# Side-chain replacements in a minibinder for a Rieske domain protein

The target was a Rieske (2Fe-2S) iron-sulfur domain containing protein from Oxalobacteraceae.

Target sequence: MNGILPIVAADAQASPPSPDAQGWLTLGPLAEVFGDRACRSLKLGGAQVGLFLVDGEVYAIDDICSHGNARLSEGEIDGFEVECPLHAGLFDIRSGKALSAPLTRDVRSHEIRLEEGVLYLRLVAA

Starting binder sequence: GSYRLSEEEEELYRELRRIVERKIRGYSEEDKRITLFNFRALYERFAEEGDMERFMARFYRRYLRQ

Modelled complex:
Amino acid sequence: MNGILPIVAADAQASPPSPDAQGWLTLGPLAEVFGDRACRSLKLGGAQVGLFLVDGEVYAIDDICSHGNARLSEGEIDGFEVECPLHAGLFDIRSGKALSAPLTRDVRSHEIRLEEGVLYLRLVAA
Amino acid sequence: GSYRLSEEEEELYRELRRIVERKIRGYSEEDKRITLFNFRALYERFAEEGDMERFMARFYRRYLRQ
């Protein structure tokens, strides 16, 4: 219920690395970040982020459904859409846009770079 | 804009909605309202896009698969 399983589970009790001067966090090699899973949940500096690997591309959105009490990374994924496991609200994982407005509000979409097989994440400020 | 469902589409919606209502019977009233609102919106979207096969596959996985 309350557990966060960060990407580097072996380092789950360690503090996450700090962003660089431009706000980029190094997450590590793609294969290490996802392993054999299509999505991950990550807690970073007060934010919870869902990472989604779809068709070789990585996307990052806030992991807490806008209604709360559920993680989008635990929901059903179909194409570029994820369904909240509690309320069945639908979100576009590329943009964080809620596809069943107005009761469902958008979540933030965060920036991803993949360079030489290494993932980088930059959180969009609240 | 809004897509207008045909009578046949409205009848199917009502049948599927009854299944959802049984599955969420234990939810709070607020959670039921949110879920049913989202379910209607999702149904209308897939009907408008002409993609009901994909909708029914998702419906099966969420509500009918054990």

The structures and binding effects described here may be plausible, but all were computed, not measured.

## E15L

Predicted binding by the E15L variant resembled that of the starting binder. Position 15, on the binder's first helix, made no lasting contact with the target as either glutamate or leucine, so the new hydrophobic side chain apparently had nothing to engage. The starting binder remained the working design.

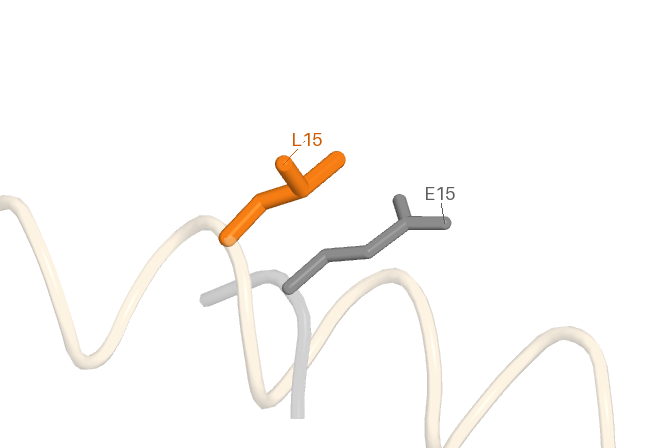
E15L, with the old side chain in gray and the new in orange; target residues, blue in close-ups, are too distant to appear here. Only one of the repeated predictions is pictured each time, with dashes for its possible hydrogen bonds; some don't hold up in repeat predictions, and the text doesn't count them.

## R18E

On a quick pass, R18E seemed neutral for predicted binding. This replacement reversed a charge on helix 1, but neither the arginine nor the glutamate engaged the target. It was not kept.

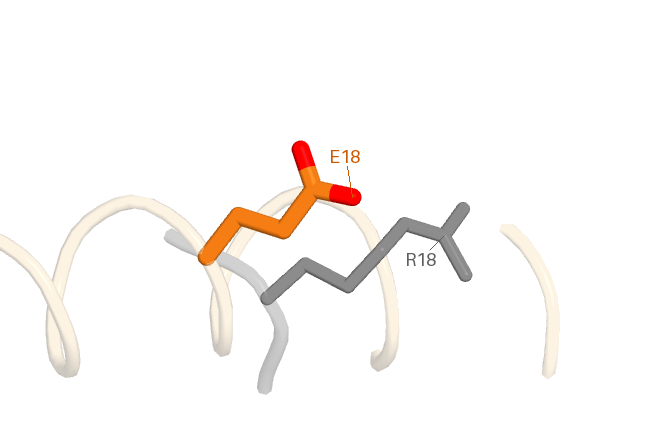
R18E, with no target residue near enough to be drawn.

## R54N

Modelled binding to the target under R54N was preserved. On helix 3, the binder's R54 had formed salt bridges with target D78 and E81, whereas the shorter, uncharged asparagine only grazed D78. Binder F37 also lost its contact with target P102. Those salt bridges appeared dispensable, perhaps because other binder arginines paired with the same acids. The working design kept R54.

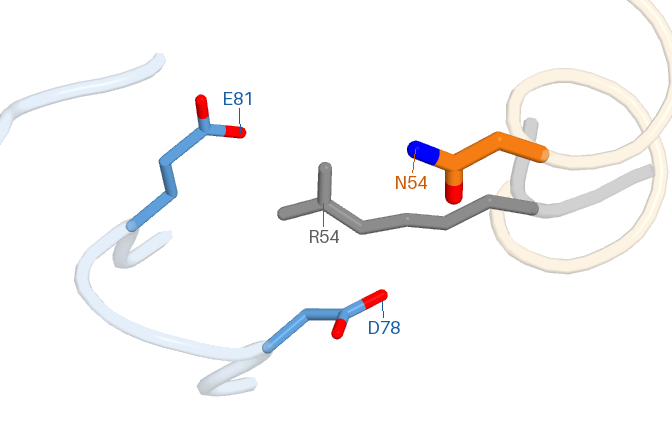
R54N beside target residues D78 and E81.

## R33E and F46A

Think of R33E with F46A as a predicted upgrade to binding. Both replacements lay on helix 2, where R33 had brushed target L103 and F46 had rested against target L90. Neither new side chain held a contact with the target, so the contacts did not explain the gain, and neither replacement could be credited alone. Both entered the working design.

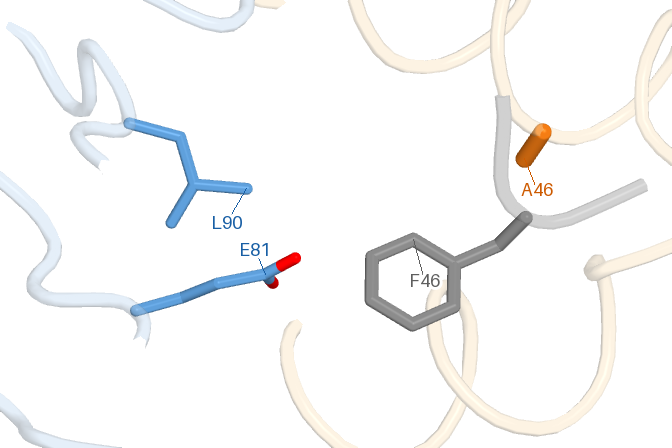
F46A with target residues E81 and L90.

## T35A and A46F

Computed binding by the variant carrying T35A and A46F trailed that of the working design. On helix 2, A35 still lay against target H87, as the threonine had, while the restored F46 found no stable partner. Binder N38 and L42 lost their packing against target S100, and binder R54 lost a hydrogen bond to the backbone of target D78.

New contacts, from binder N38 to target A88 and from binder R58 to target E83, apparently did not compensate. Either replacement could have been responsible, and both were dropped.

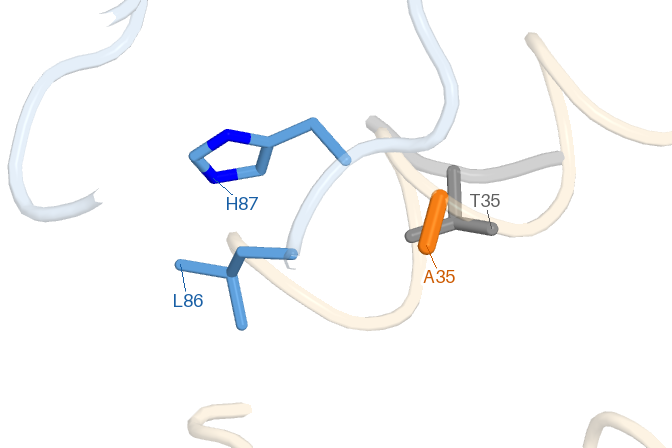
T35A near target residues L86 and H87.

## F37T

At first look, F37T seemed to leave predicted binding about where it was. The phenylalanine on helix 2 had covered target P102 and L103, and the smaller threonine reached only L103. An aromatic ring was apparently not essential here in this design, but F37 stayed.

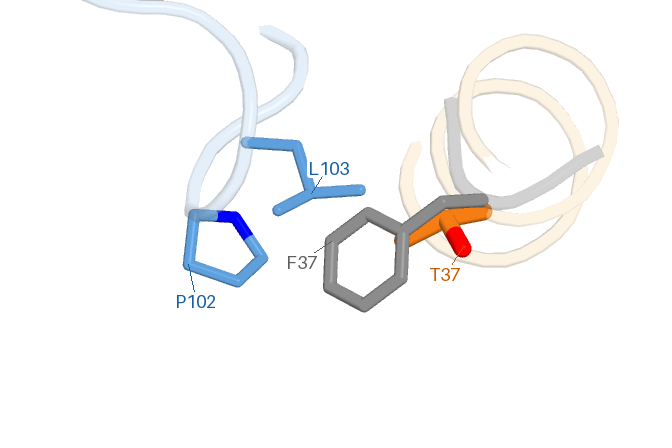
F37T alongside target residues P102 and L103.

## A41G and R58W

Under A41G and R58W together, predicted binding was severely impaired. A41 on helix 2 had touched target S100, while R58 on helix 3 had formed salt bridges with target D78 and E81 and leaned on L90. The variant could not be placed reliably on the target, leaving its contacts unknown.

Tryptophan cannot supply arginine's positive charge, and glycine tends to loosen a helix, so either could have contributed. Neither was carried forward.

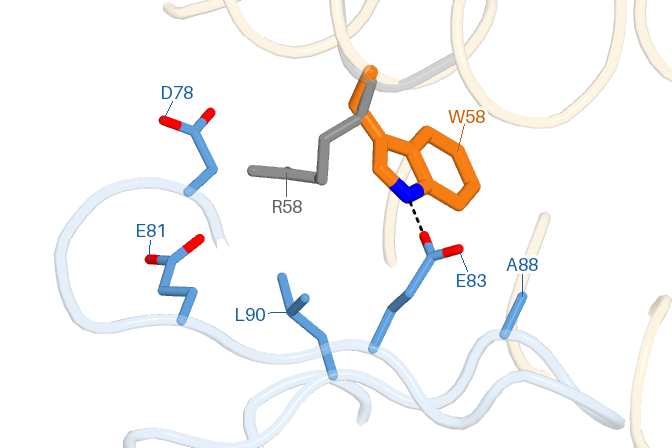
R58W among target residues D78, E81, E83, A88 and L90.

## L42F

L42F can be thought of as a large upgrade to modelled binding. The leucine on helix 2 had contacted target L90 and S100. Phenylalanine kept those partners and also reached G89 and L99, suggesting that its broad, flat ring covered this largely nonpolar patch more fully.

Nearby, binder F37 gained contacts with target S100 and A101. Binder N38 stopped packing against S100, and binder R61 lost its salt bridge to target E76, but the gains seemed to outweigh these losses. L42F joined the working design.

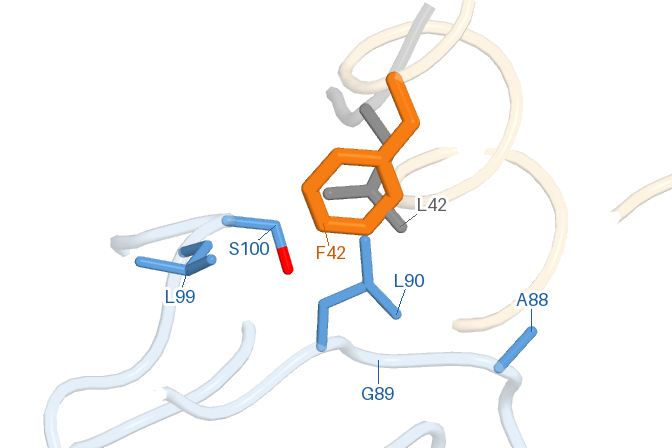
L42F with target residues A88, G89, L90, L99 and S100.

## F42R and E48R

Binding by the variant with F42R and E48R was predicted to fall far behind that of the working design. On helix 2, R42 still touched target L90, and it formed a salt bridge with E83 and a hydrogen bond to the backbone of A88. However, it gave up the ring's contacts with target G89, L99 and S100. Position 48 had no regular partner before or after.

Binder A41 and R45 picked up contacts with target S100 and L99, respectively, while binder F37 lost S100. The likeliest reading was that new polar bonds could not make up for the lost aromatic packing, though E48R was not tested alone. Both replacements were discarded.

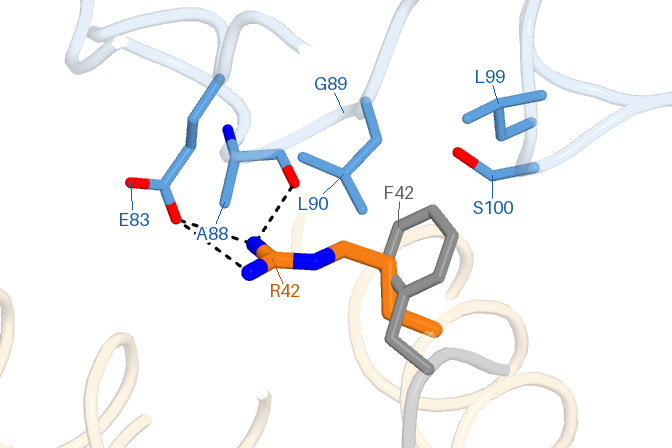
F42R with target residues E83, A88, G89, L90, L99 and S100.

## R45M and R58I

The quick verdict on R45M with R58I: the pair seemed to hurt predicted binding badly. R45 on helix 2 had paired with target E81. R58 on helix 3 had paired with target D78 and E81 while lying against E83 and L90.

No trustworthy arrangement of the complex emerged. Methionine and isoleucine offer hydrophobic surface but no charge, so they may have left the target's acidic patch without enough partners. Both arginines were retained.

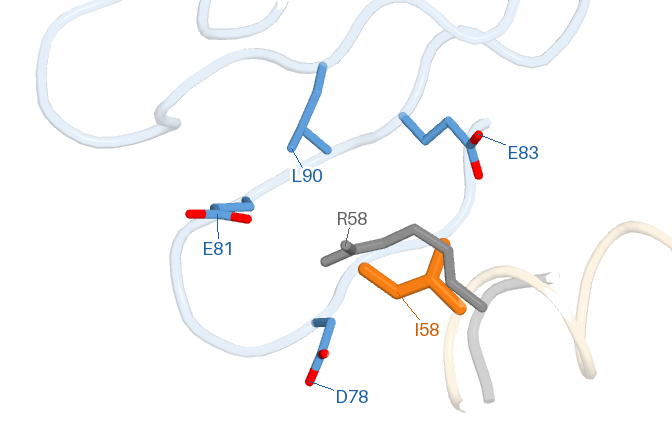
R58I near target residues D78, E81, E83 and L90.

## E7R and Y27T

With E7R and Y27T, computed binding to the target was improved. Position 7 on helix 1 stayed out of the interface. Y27, in the loop following that helix, had rested on target L86 and hydrogen-bonded to its backbone, and threonine did neither. Binder R62 also lost its hydrogen bond to the L86 backbone.

These losses offered no explanation for the improvement, and the share of each replacement was unknown. The working design took on both.

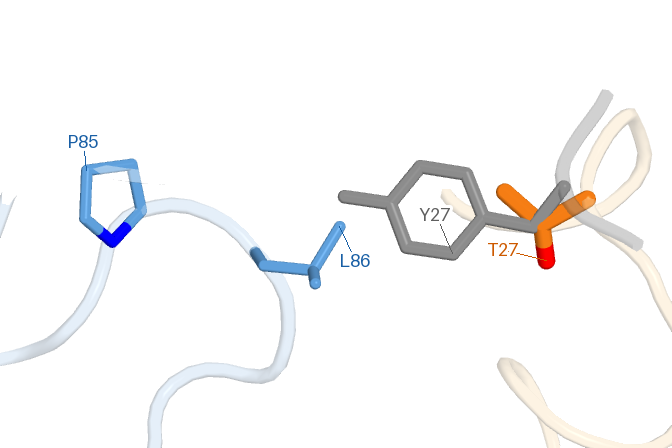
Y27T beside target residues P85 and L86.

## E15L and Y43F

Think of E15L plus Y43F as neutral for predicted binding. E15L on helix 1 again made no persistent target contact. Y43F removed a hydroxyl from a helix 2 side chain that likewise did not engage the target in either form. The working design was unchanged.

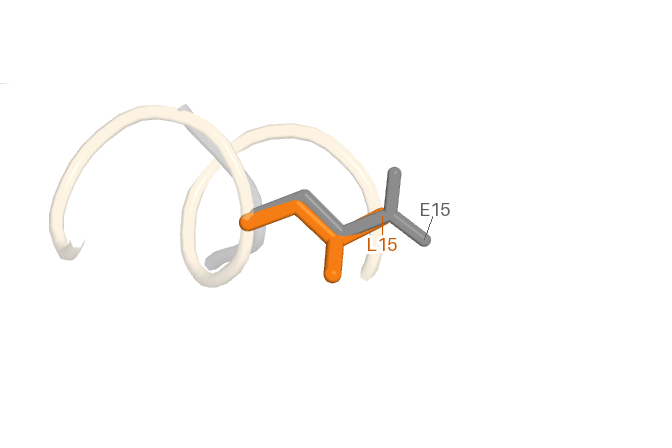
E15L in the paired variant, with no target residue close enough to show.

## I34V and R61L

Expected binding by the variant combining I34V and R61L lagged far behind that of the working design. I34 on helix 2 had nestled against target H67 and H87, and R61 on helix 3 was by then paired with target E76 again. The variant had no dependable placement on the target.

Valine may have been too short for the histidines, and leucine could not form a salt bridge. The earlier L42F variant had fared well without that bridge, which hinted at a role for I34 but did not isolate it. Neither replacement was kept.

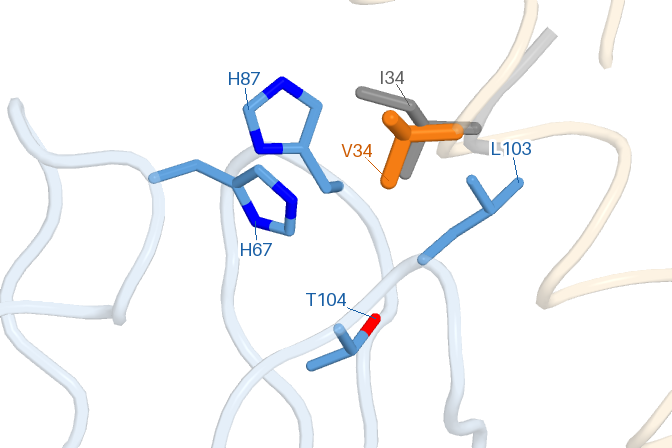
I34V with target residues H67, H87, L103 and T104.

## R45H and R62L

In brief, R45H with R62L seemed to do great harm to modelled binding. Binder R45 had supplied a salt bridge to target E81. R62 on helix 3 had paired with target E83, hydrogen-bonded to the backbones of C84 and P85, and lain against P85 and A88.

How this variant would sit on the target was unresolved. Leucine has no side-chain hydrogen bond donors, and histidine is shorter than arginine and usually uncharged, so both were plausible causes. The pair was rejected.

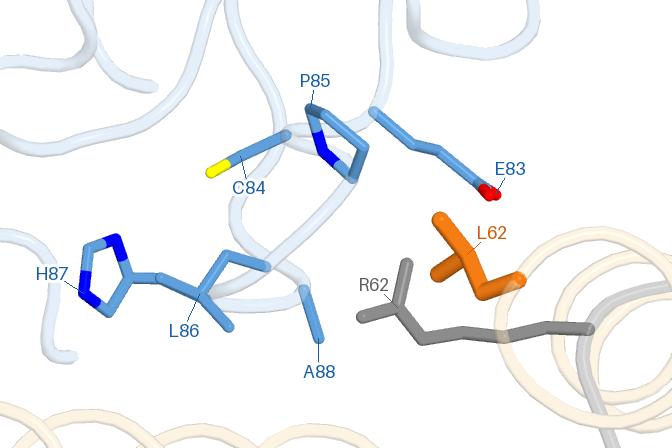
R62L alongside target residues E83 through A88.

## R18E and Y43F

Predicted binding under R18E and Y43F was maintained. Neither position 18 on helix 1 nor position 43 on helix 2 held on to the target, before or after. This agreed with the earlier variants carrying these replacements, and neither was adopted.

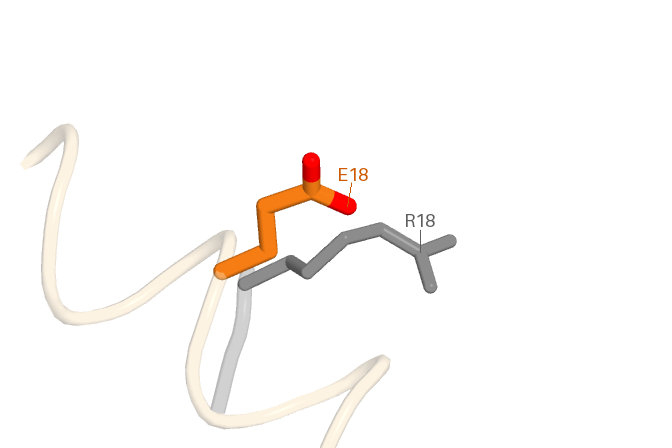
R18E in the paired variant, with the target too distant to be drawn.

## F37P

F37P amounted to a major downgrade to computed binding. In the working design, the F37 ring spread over target S100, A101, P102 and L103, whereas proline reached only L103. Binder T35 gained a contact with target H87 and binder R62 regained its hydrogen bond to target L86, while binder R54 lost its hydrogen bond to the backbone of target D78.

Threonine had also reached only L103, without a clear penalty, so proline's tendency to disrupt a helix was a likely factor. The ring may also have mattered more once L42F had broadened its contacts. F37 was retained.

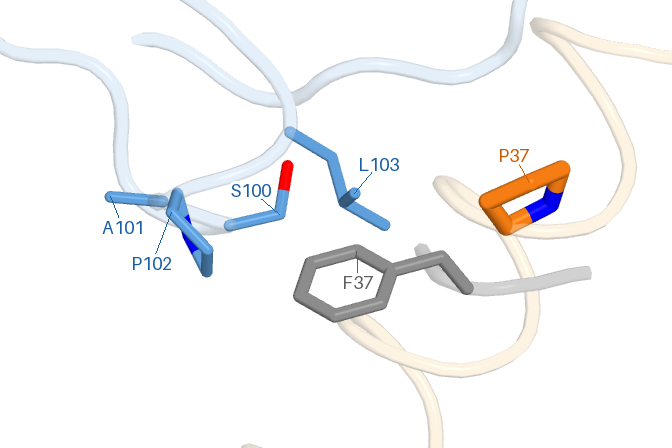
F37P with target residues S100, A101, P102 and L103.

## D31L and Y63L

Predicted binding by the variant with D31L and Y63L fell far short of that of the working design. D31 on helix 2 had touched and hydrogen-bonded to target H87, while Y63 on helix 3 had only skimmed target A88. The variant yielded no convincing bound structure.

Losing the polar partner for H87 was a reasonable explanation, although the tyrosine might also have supported the binder's own fold. Both replacements were set aside.

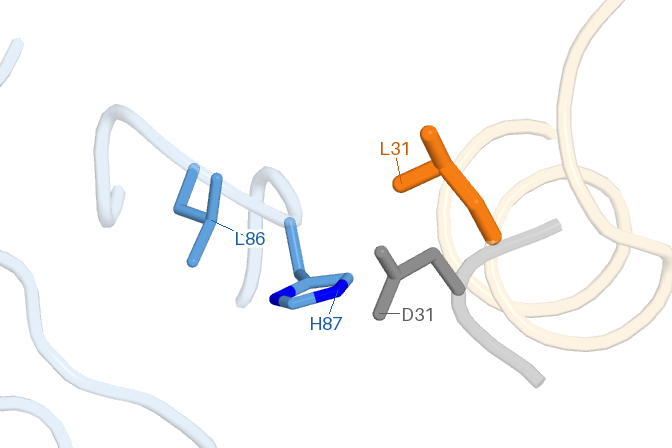
D31L near target residues L86 and H87.

## R14E

On a quick pass, R14E seemed to make little difference to predicted binding. This charge reversal on helix 1 involved no sustained target contact with either side chain. The working design kept R14.

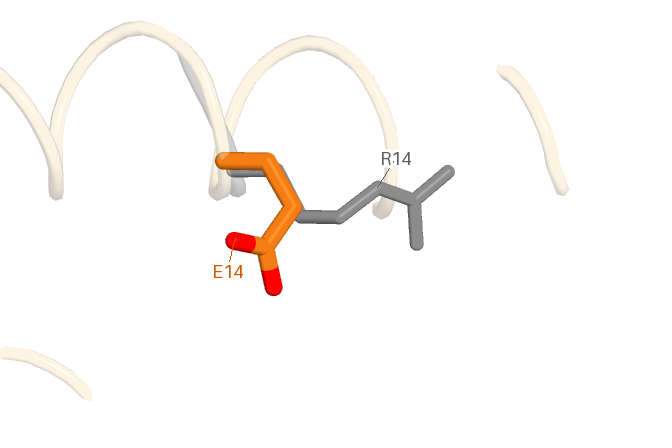
R14E, with no target residue within drawing range.

## The final design

The best design overall carried E7R, Y27T, R33E, L42F and F46A. It was predicted to bind far better than the starting binder, and its interface was modelled with confidence.

Final binder sequence: GSYRLSREEEELYRELRRIVERKIRGTSEEDKEITLFNFRAFYERAAEEGDMERFMARFYRRYLRQ

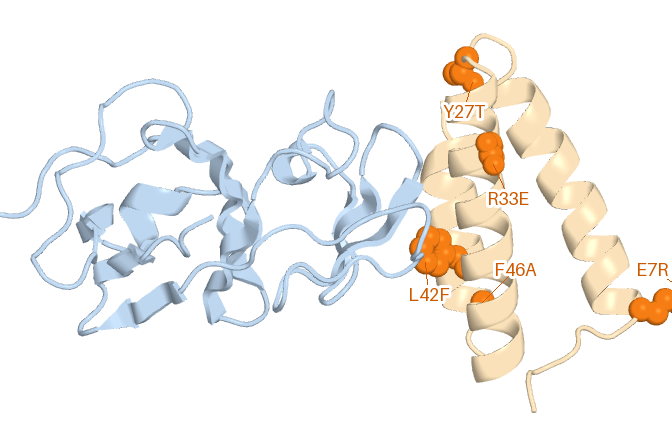
The whole final complex, with the target in pale blue, the binder in pale orange and side chains that differ from the start as orange spheres.

## What this target wants from a binder

The predictions favored hydrophobic packing from helix 2. The clearest case was phenylalanine at binder position 42, covering target G89, L90, L99 and S100. Binder F37 lay along target S100 to L103, and binder I34 met target H67 and H87. Polar side chains completed this face: binder D31 hydrogen-bonded to target H87, and binder N38, which was never replaced, to target S100, T104 and the H87 backbone.

They also favored long, positively charged side chains opposite the target's acidic strands. Binder R45 paired with target E81, R54 and R58 with target D78 and E81, R61 and R65 with target E76, and R62 with target E83 and the adjoining backbone. R54 could be exchanged for asparagine at little predicted cost. Every variant that removed R45, R58, R61 or R62 fared far worse, although each carried two replacements.

The predictions argued against stripping those arginines and against proline at binder position 37. Paired replacements also cast doubt on arginine at 42, valine at 34 and leucine at 31. The aromatic rings at binder positions 27 and 46 were not needed, and the replacements tried at 14, 15, 18 and 43 left predicted binding about the same.